Client: The target is an HTH domain-containing protein from a Bacteroidales bacterium: MPGLKYINRLSQLDRLIKFQCTGTSKDLASKLGISERQLFYYLSDLRELGADIRFNLFKKTYEYVKDYELHFF

The starting minibinder is: SLRRARELFRRYANLSLEEQERLANQYADRLSERQARRIIRILRRVKRENPDISDEDLFVEVVRRMLEEEGEVDLRAMVAFFLAVRNRV

Predicted starting complex, target first:
């Protein structure tokens, strides 16, 4: 995958989590057009970038535990 | 060479945002996702080590570390990618 598309996909993932519009990991991977394995790498990348992400079983969505602003540096 | 990296950064960083986006579309896709992830990790490490580092010095240091690890780099792709990332979010 080209590097610019990677940045754009991380930004798209951030927006979906921020607005609690993800669904399950299968739903989210489908929305992004990636595999669940790739999704877990992207979630790990966001956590490395400072995000605190949980899956809310009640709402069936990923969400930020506390306010987060995506910054690559 | 690191001197060339600095010269290219100065040239491209002074372009308009529209022109920088055109450069990103032209050159940044030469980088793989693996390379992009590595560049971001290096960027964050250098910034953590020196929080007041300028963007120019930061870019040059990232190039230096990428050369060390990869043996060669695509300078146009790297500067285009760096500026594209800086301009986002």
């Amino acid at each position: 995958m080209p590097g610019l598309k990677y940045i754009n996909r991380l930004s798209q993932l951030d927006r979906l989590i921020k607005f609690q519009c993800t669904g399950t990991s299968k739903d989210l991977a489908s929305k992004l057009g990636i595999s669940e394995r790739q999704l877990f790498y992207y979630l790990s990348d966001l956590r490395e970038l400072g995000a605190d992400i949980r899956f809310n079983l009640f709402k069936k969505t990923y969400e930020y535990v506390k306010d987060y602003e995506l910054h690559f540096f | 060479s690191l001197r060339r990296a600095r010269e290219l950064f100065r040239r491209y960083a002074n372009l308009s945002l529209e022109e920088q986006e055109r450069l990103a579309n032209q050159y940044a896709d030469r980088l793989s996702e693996r390379q992009a992830r590595r560049i971001i990790r290096i960027l964050r490490r250098v910034k953590r080590e020196n929080p007041d580092i300028s963007d120019e010095d930061l870019f040059v240091e990232v190039v230096r570390r990428m050369l060390e690890e990869e043996g060669e780099v695509d300078l146009r792709a790297m500067v285009a990618f760096f500026l594209a990332v800086r301009n986002r979010v």

Consultant: The structures and binding effects, however plausible, are predictions rather than measurements.

Client: How does Arg37Glu + Arg41Lys rate as a change to the binder?

Consultant: Very harmful, by prediction. Binder Arg37 and Arg41 originally form salt bridges with target Asp45 and Glu48, and the mutant cannot be placed reliably. Glutamate probably repels this acidic patch, though the edits aren't separated.

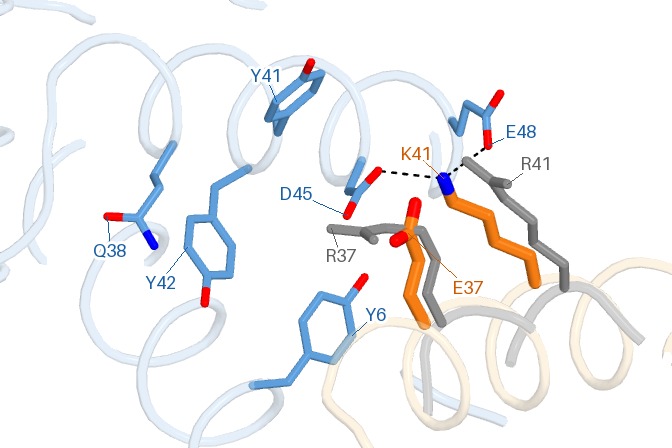
Arg37Glu + Arg41Lys near target Asp45 and Glu48, with old side chains gray, new ones orange and target residues blue. Here and below, any dashes link polar atoms that lie close in one sampled model; a bond that most other predictions lack is treated as absent in the text.

Client: Which way does Asp29Ser + Arg86Lys + Arg88Lys shift affinity?

Consultant: Predicted affinity drops. Serine largely lets go of target Pro2. The lysines still reach target Phe73 and Asn8, so the contacts explain little.

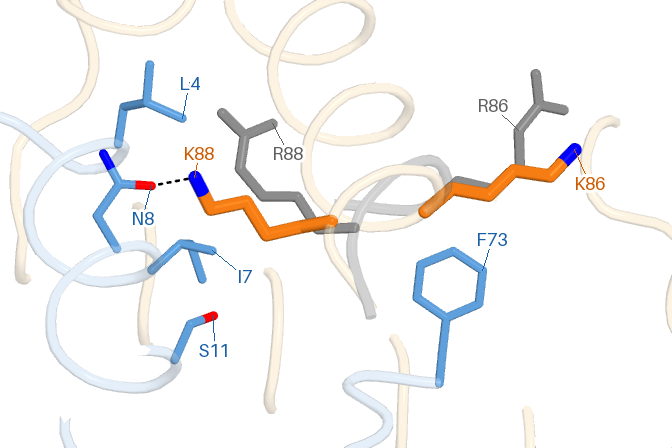
Arg88Lys + Arg86Lys near target Ile7, Asn8 and Phe73.

Client: Does Asp29Asn + Leu67Glu + Phe82Ile make the binder stickier?

Consultant: Yes, it is modelled as stickier and becomes the baseline. Asparagine still rests against target Pro2, binder position 67 stays off the interface, and isoleucine only grazes target Phe73, where phenylalanine packed. Nothing there clearly explains the gain.

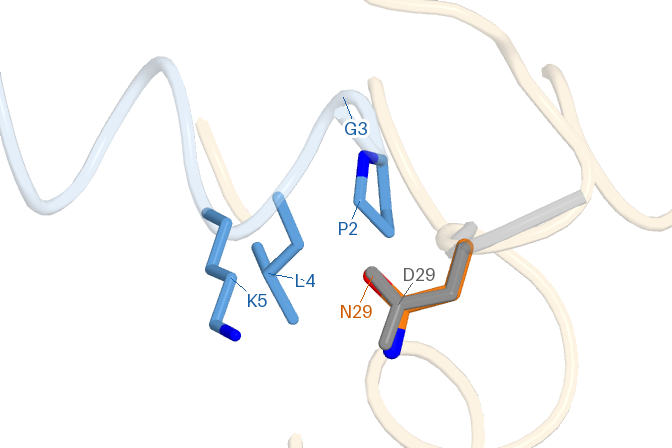
Asp29Asn near target Pro2 and Leu4.

Client: Would Glu33Tyr + Arg41Leu + Val89Lys bind less well than that baseline?

Consultant: No, it is expected to bind about as well, so the baseline stays. Tyrosine keeps the hydrogen bond to target Tyr42, leucine trades the target Glu48 salt bridge for packing, and lysine finds no lasting partner. The binder shifts, and gains may offset losses.

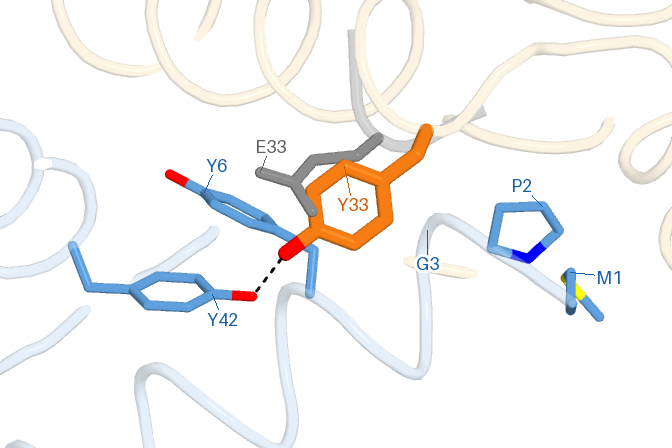
Glu33Tyr near target Pro2, Tyr6 and Tyr42.

Client: What happens with Asn29Glu + Glu33Ala + Ala36Glu?

Consultant: Computed binding gets weaker. Alanine gives up hydrogen bonds to target Met1 and Tyr42. The new glutamates gain bonds around target Lys5, but binder Leu31 loses its backbone pairing with target Gly3. The larger side chain at binder position 36 may displace the target's N-terminus.

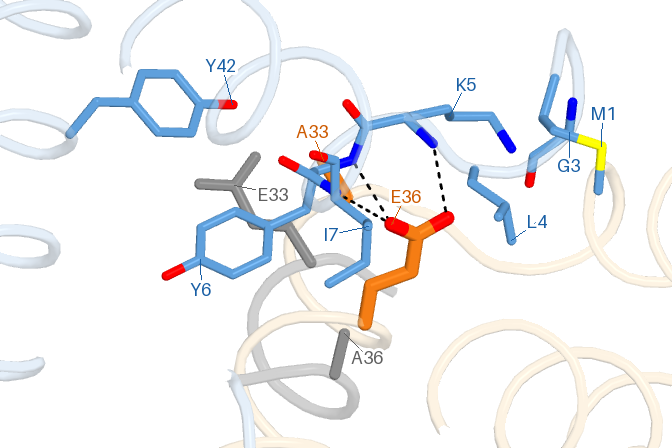
Ala36Glu + Glu33Ala near target Lys5, Tyr6 and Tyr42.

Client: Does Ile40Leu + Leu83Phe bind more tightly or more loosely?

Consultant: More loosely, in the prediction. Leucine keeps target Phe72 and adds Ile7, while binder position 83 makes no steady contact. Binder Arg44 loses its hold on target His71, Phe72 and Phe73, which may be the cost.

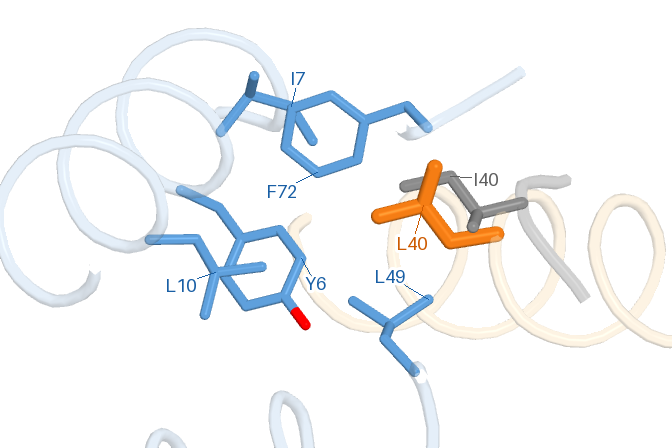
Ile40Leu near target Ile7 and Phe72.

Client: How would you rate Glu7Arg + Arg44Glu?

Consultant: Beneficial, by prediction, and it becomes the baseline. Binder position 7 is off the interface. Glutamate keeps arginine's packing on target Leu49 and Phe72 but drops Phe73 and the His71 hydrogen bond. Binder Ala24, Ile40 and Leu43 gain hydrophobic contacts, which may outweigh that.

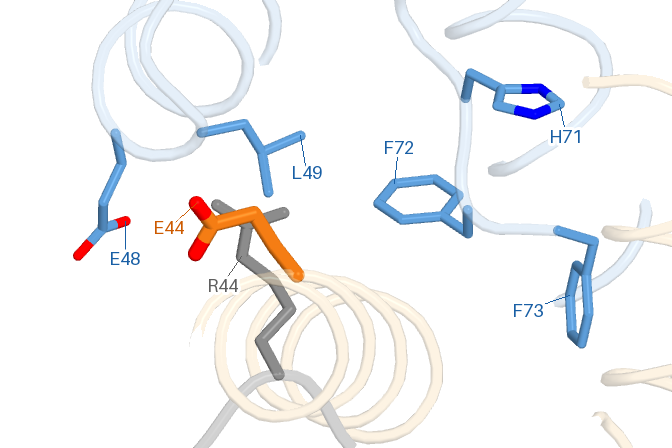
Arg44Glu near target Leu49, His71 and Phe72.

Client: Where does Ser1Gln + Asn29Asp + Glu44Arg send affinity?

Consultant: Downward, as modelled. Glutamine makes no steady contact, and aspartate bonds to target Leu4's backbone. Arginine regains target His71, but the hydrophobic contacts just acquired disappear, suggesting that they matter more.

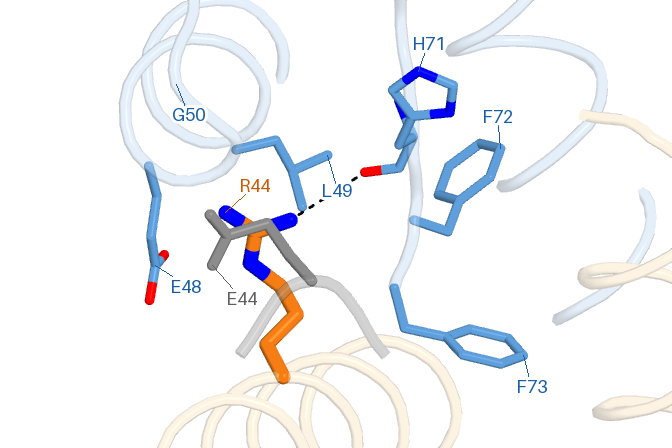
Glu44Arg near target Leu49, His71 and Phe73.

Client: Is Ile40Leu + Arg76Glu + Leu83Phe stickier?

Consultant: Yes, it is predicted to be, and becomes the baseline. Leucine keeps target Phe72 but leaves Leu49, and binder Val85 regains target Phe73. The other edited positions are off the interface. Two of these edits did worse together earlier, so the difference presumably lies in Arg76Glu or the changed background, including binder Glu44.

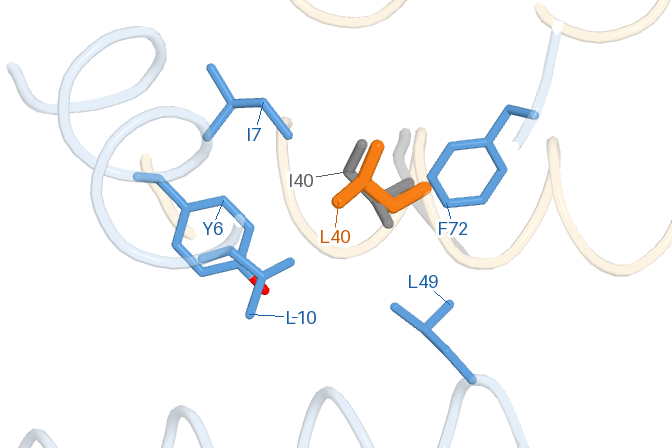
Ile40Leu near target Leu49 and Phe72.

Client: Would Phe81Leu + Ile82Trp + Val85Tyr bind less well?

Consultant: Yes, predicted binding is far weaker. Leucine exchanges target Gly3 for Leu4. Tryptophan still meets target Phe73, and tyrosine keeps valine's partners, target Ile7, Phe72 and Phe73. The larger rings may crowd this hydrophobic patch.

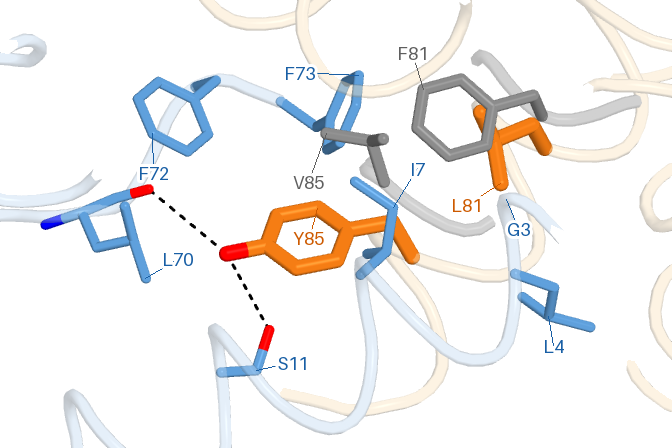
Val85Tyr + Phe81Leu near target Ile7, Phe72 and Phe73.

Client: What if we go with Asn29Met + Arg86Trp + Val89Ile?

Consultant: Modelled binding gets much weaker. Methionine cannot replace asparagine's hydrogen bond to target Leu4's backbone, and isoleucine loses target Ser11 and the backbone bond to His71. Tryptophan merely keeps target Phe73. The lost polar anchors may be responsible.

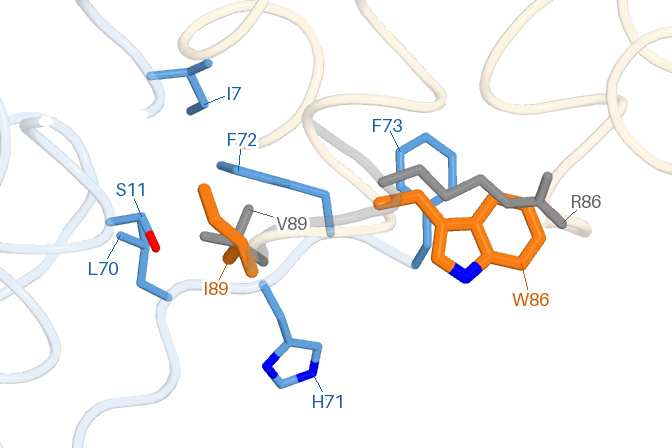
Val89Ile + Arg86Trp near target Leu70, Phe72 and Phe73.

Client: Is Arg37Ile + Leu43Ile + Val89Tyr tighter or looser?

Consultant: Far looser, as computed. Binder position 37 loses its salt bridge to target Asp45, and binder Glu33 now lies near that like charge, probably unfavorably. Binder position 43 loses target Phe72, while tyrosine leaves target Leu70 and His71 for Ile7 and Asn8.

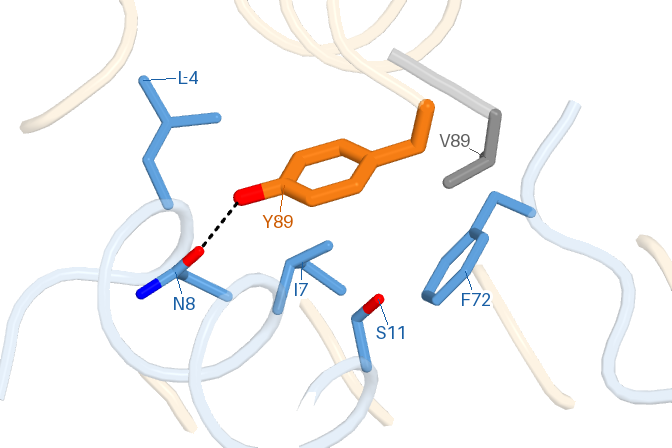
Val89Tyr near target Asn8 and Ser11, with the old binder laid onto the new pose.

Client: How does Asp55Glu + Arg88Leu rate?

Consultant: Very harmful to predicted binding. Either acid at binder position 55 touches target Phe73. Leucine keeps target Ile7 and adds Phe72 but cannot make arginine's hydrogen bond to target Asn8, a plausible cause.

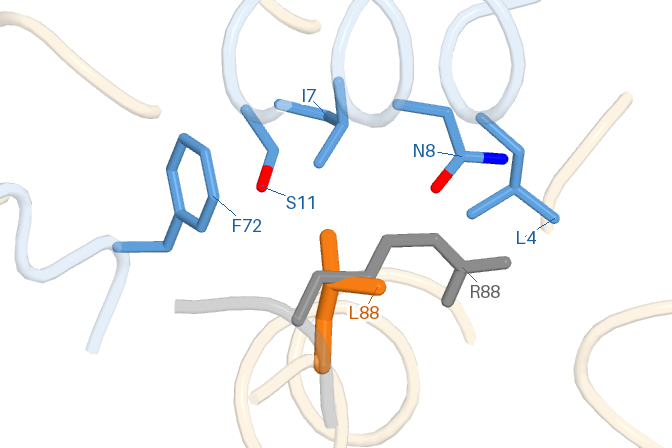
Arg88Leu near target Ile7, Asn8 and Phe72.

Client: Which direction does affinity take with Ala24Phe + Leu58Lys?

Consultant: It is expected to drop. Phenylalanine adds target Ile7 to alanine's Leu4 contact, and lysine keeps target Phe73 while bonding to Phe72's backbone. Putting a charge where leucine met an aromatic ring may cost more than these contacts return.

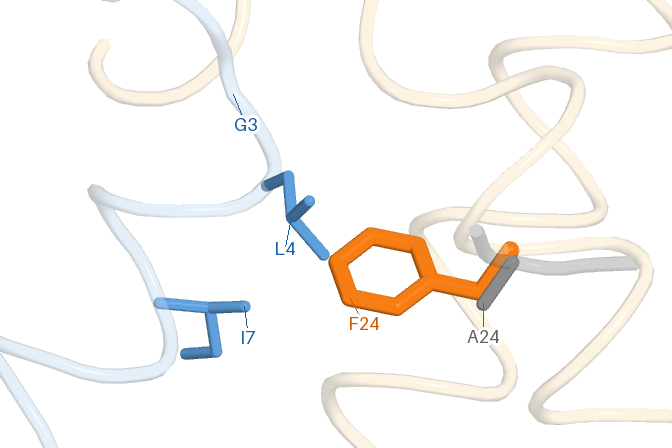
Ala24Phe near target Leu4 and Ile7.

Client: Does Ala24Tyr + Ser32Asn + Glu44Leu make it stickier?

Consultant: No, far less sticky in the prediction. Tyrosine bonds to target Leu4's backbone while binder Asn29 loses its own bond there, perhaps through crowding. Binder position 32 hardly engages either way, and leucine, like glutamate, touches target Leu49.

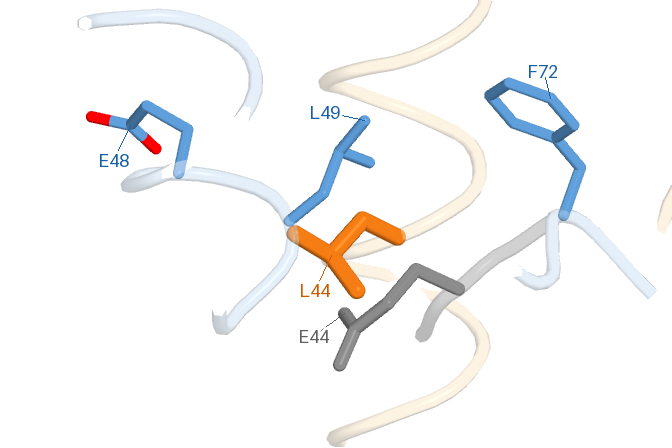
Glu44Leu near target Glu48, Leu49 and Phe72.

Client: Would Arg37Gln + Ala84Lys bind less well?

Consultant: Yes, far less well by prediction, with no dependable bound arrangement. Neutral glutamine cannot keep the salt bridge to target Asp45, and lysine adds bulk and charge where alanine brushed target Leu4. Either could hurt.

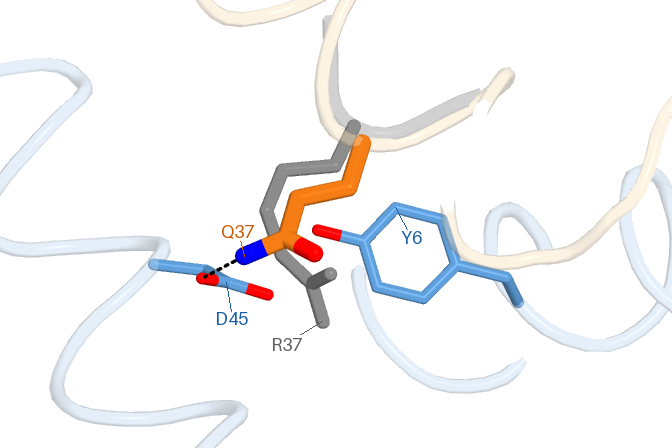
Arg37Gln near target Tyr6 and Asp45.

Client: What happens with Ala36Thr + Leu40Ile + Arg88Gln?

Consultant: Computed binding weakens sharply. Threonine touches target Gly3 instead of Tyr6, and isoleucine adds target Ile7 and Leu49. Glutamine loses target Ile7 but still bonds to Asn8, so that bond alone seems insufficient.

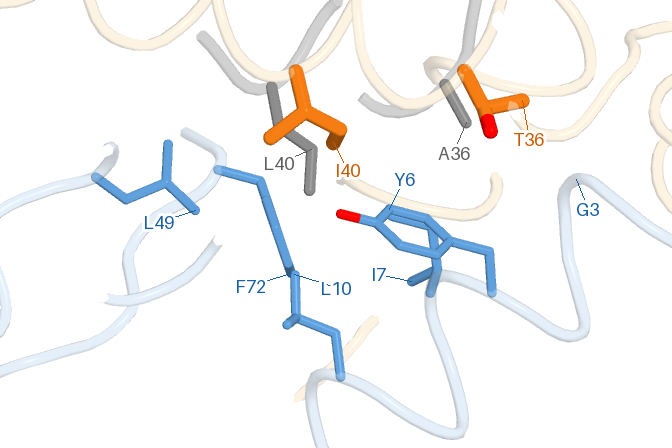
Leu40Ile + Ala36Thr near target Gly3, Tyr6 and Phe72.

Client: Does Glu44Arg + Glu69Ala + Val85Ala hold more tightly or more loosely?

Consultant: Much more loosely, as modelled. Arginine adds a bond to target Leu49's backbone, and binder position 69 stays off the interface. Binder Ala85 no longer reaches target Phe73, possibly leaving that patch underfilled.

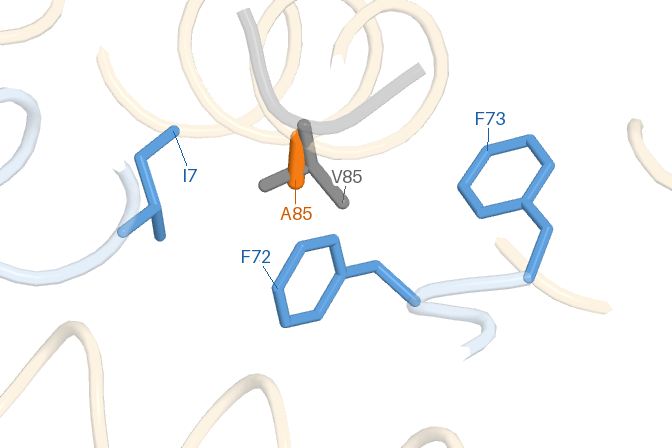
Val85Ala near target Ile7, Phe72 and Phe73.

Client: How do you rate Glu33Asn + Ala84Glu + Arg86Glu?

Consultant: Very harmful, by prediction, and the mutant's placement is uncertain. The original residues meet target Tyr6, Leu4 (faintly) and Phe73, respectively. New acids beside hydrophobic groups may be unfavorable.

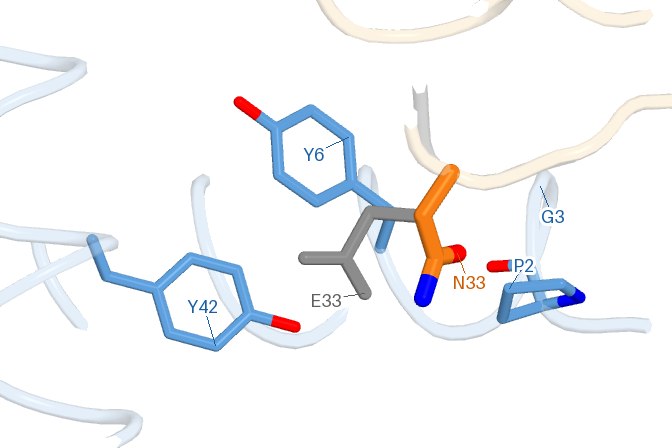
Glu33Asn near target Tyr6 and Tyr42, with the mutant laid onto the earlier design's pose.

Client: Which design is best overall?

Consultant: The one carrying Glu7Arg + Asp29Asn + Ile40Leu + Arg44Glu + Leu67Glu + Arg76Glu + Phe82Ile + Leu83Phe. It is predicted to bind far better than the start, with a confidently modelled interface: SLRRARRLFRRYANLSLEEQERLANQYANRLSERQARRILRILERVKRENPDISDEDLFVEVVRRMEEEEGEVDLEAMVAFIFAVRNRV

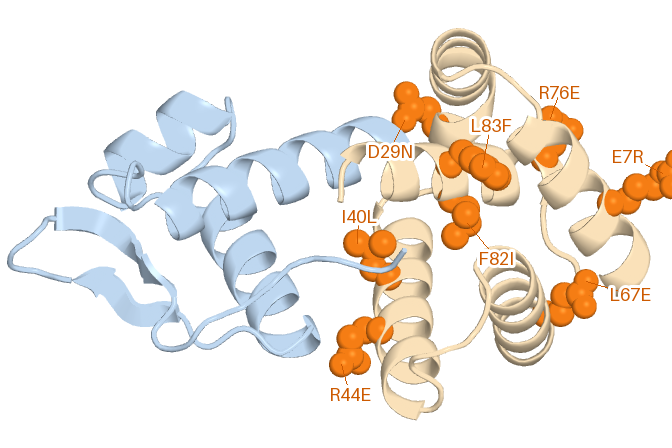
The final complex, with the target pale blue, the binder pale orange and side chains that differ from the start as orange spheres.

Client: What does this target want from a binder?

Consultant: The predictions favor moderately sized hydrophobic side chains against target Ile7, Phe72 and Phe73: binder Leu40, Leu43, Leu58, Ile82, Val85 and Val89, alongside Phe81. On the binder's third helix, they favor positive Arg37 and Arg41 facing target Asp45 and Glu48. Every mutant replacing Arg37 fares far worse, whereas Arg41 looks more negotiable.

Around that core, they favor binder Asn29 and Leu31 bonding to the target's N-terminal backbone, Arg88 reaching target Ile7 and Asn8, small alanines at binder positions 24 and 36, and glutamate over arginine at 44. They disfavor mutants that enlarge or shrink binder Val85, or put charge at binder positions 58 or 84. Because the edits come in groups, each single-position preference remains an inference.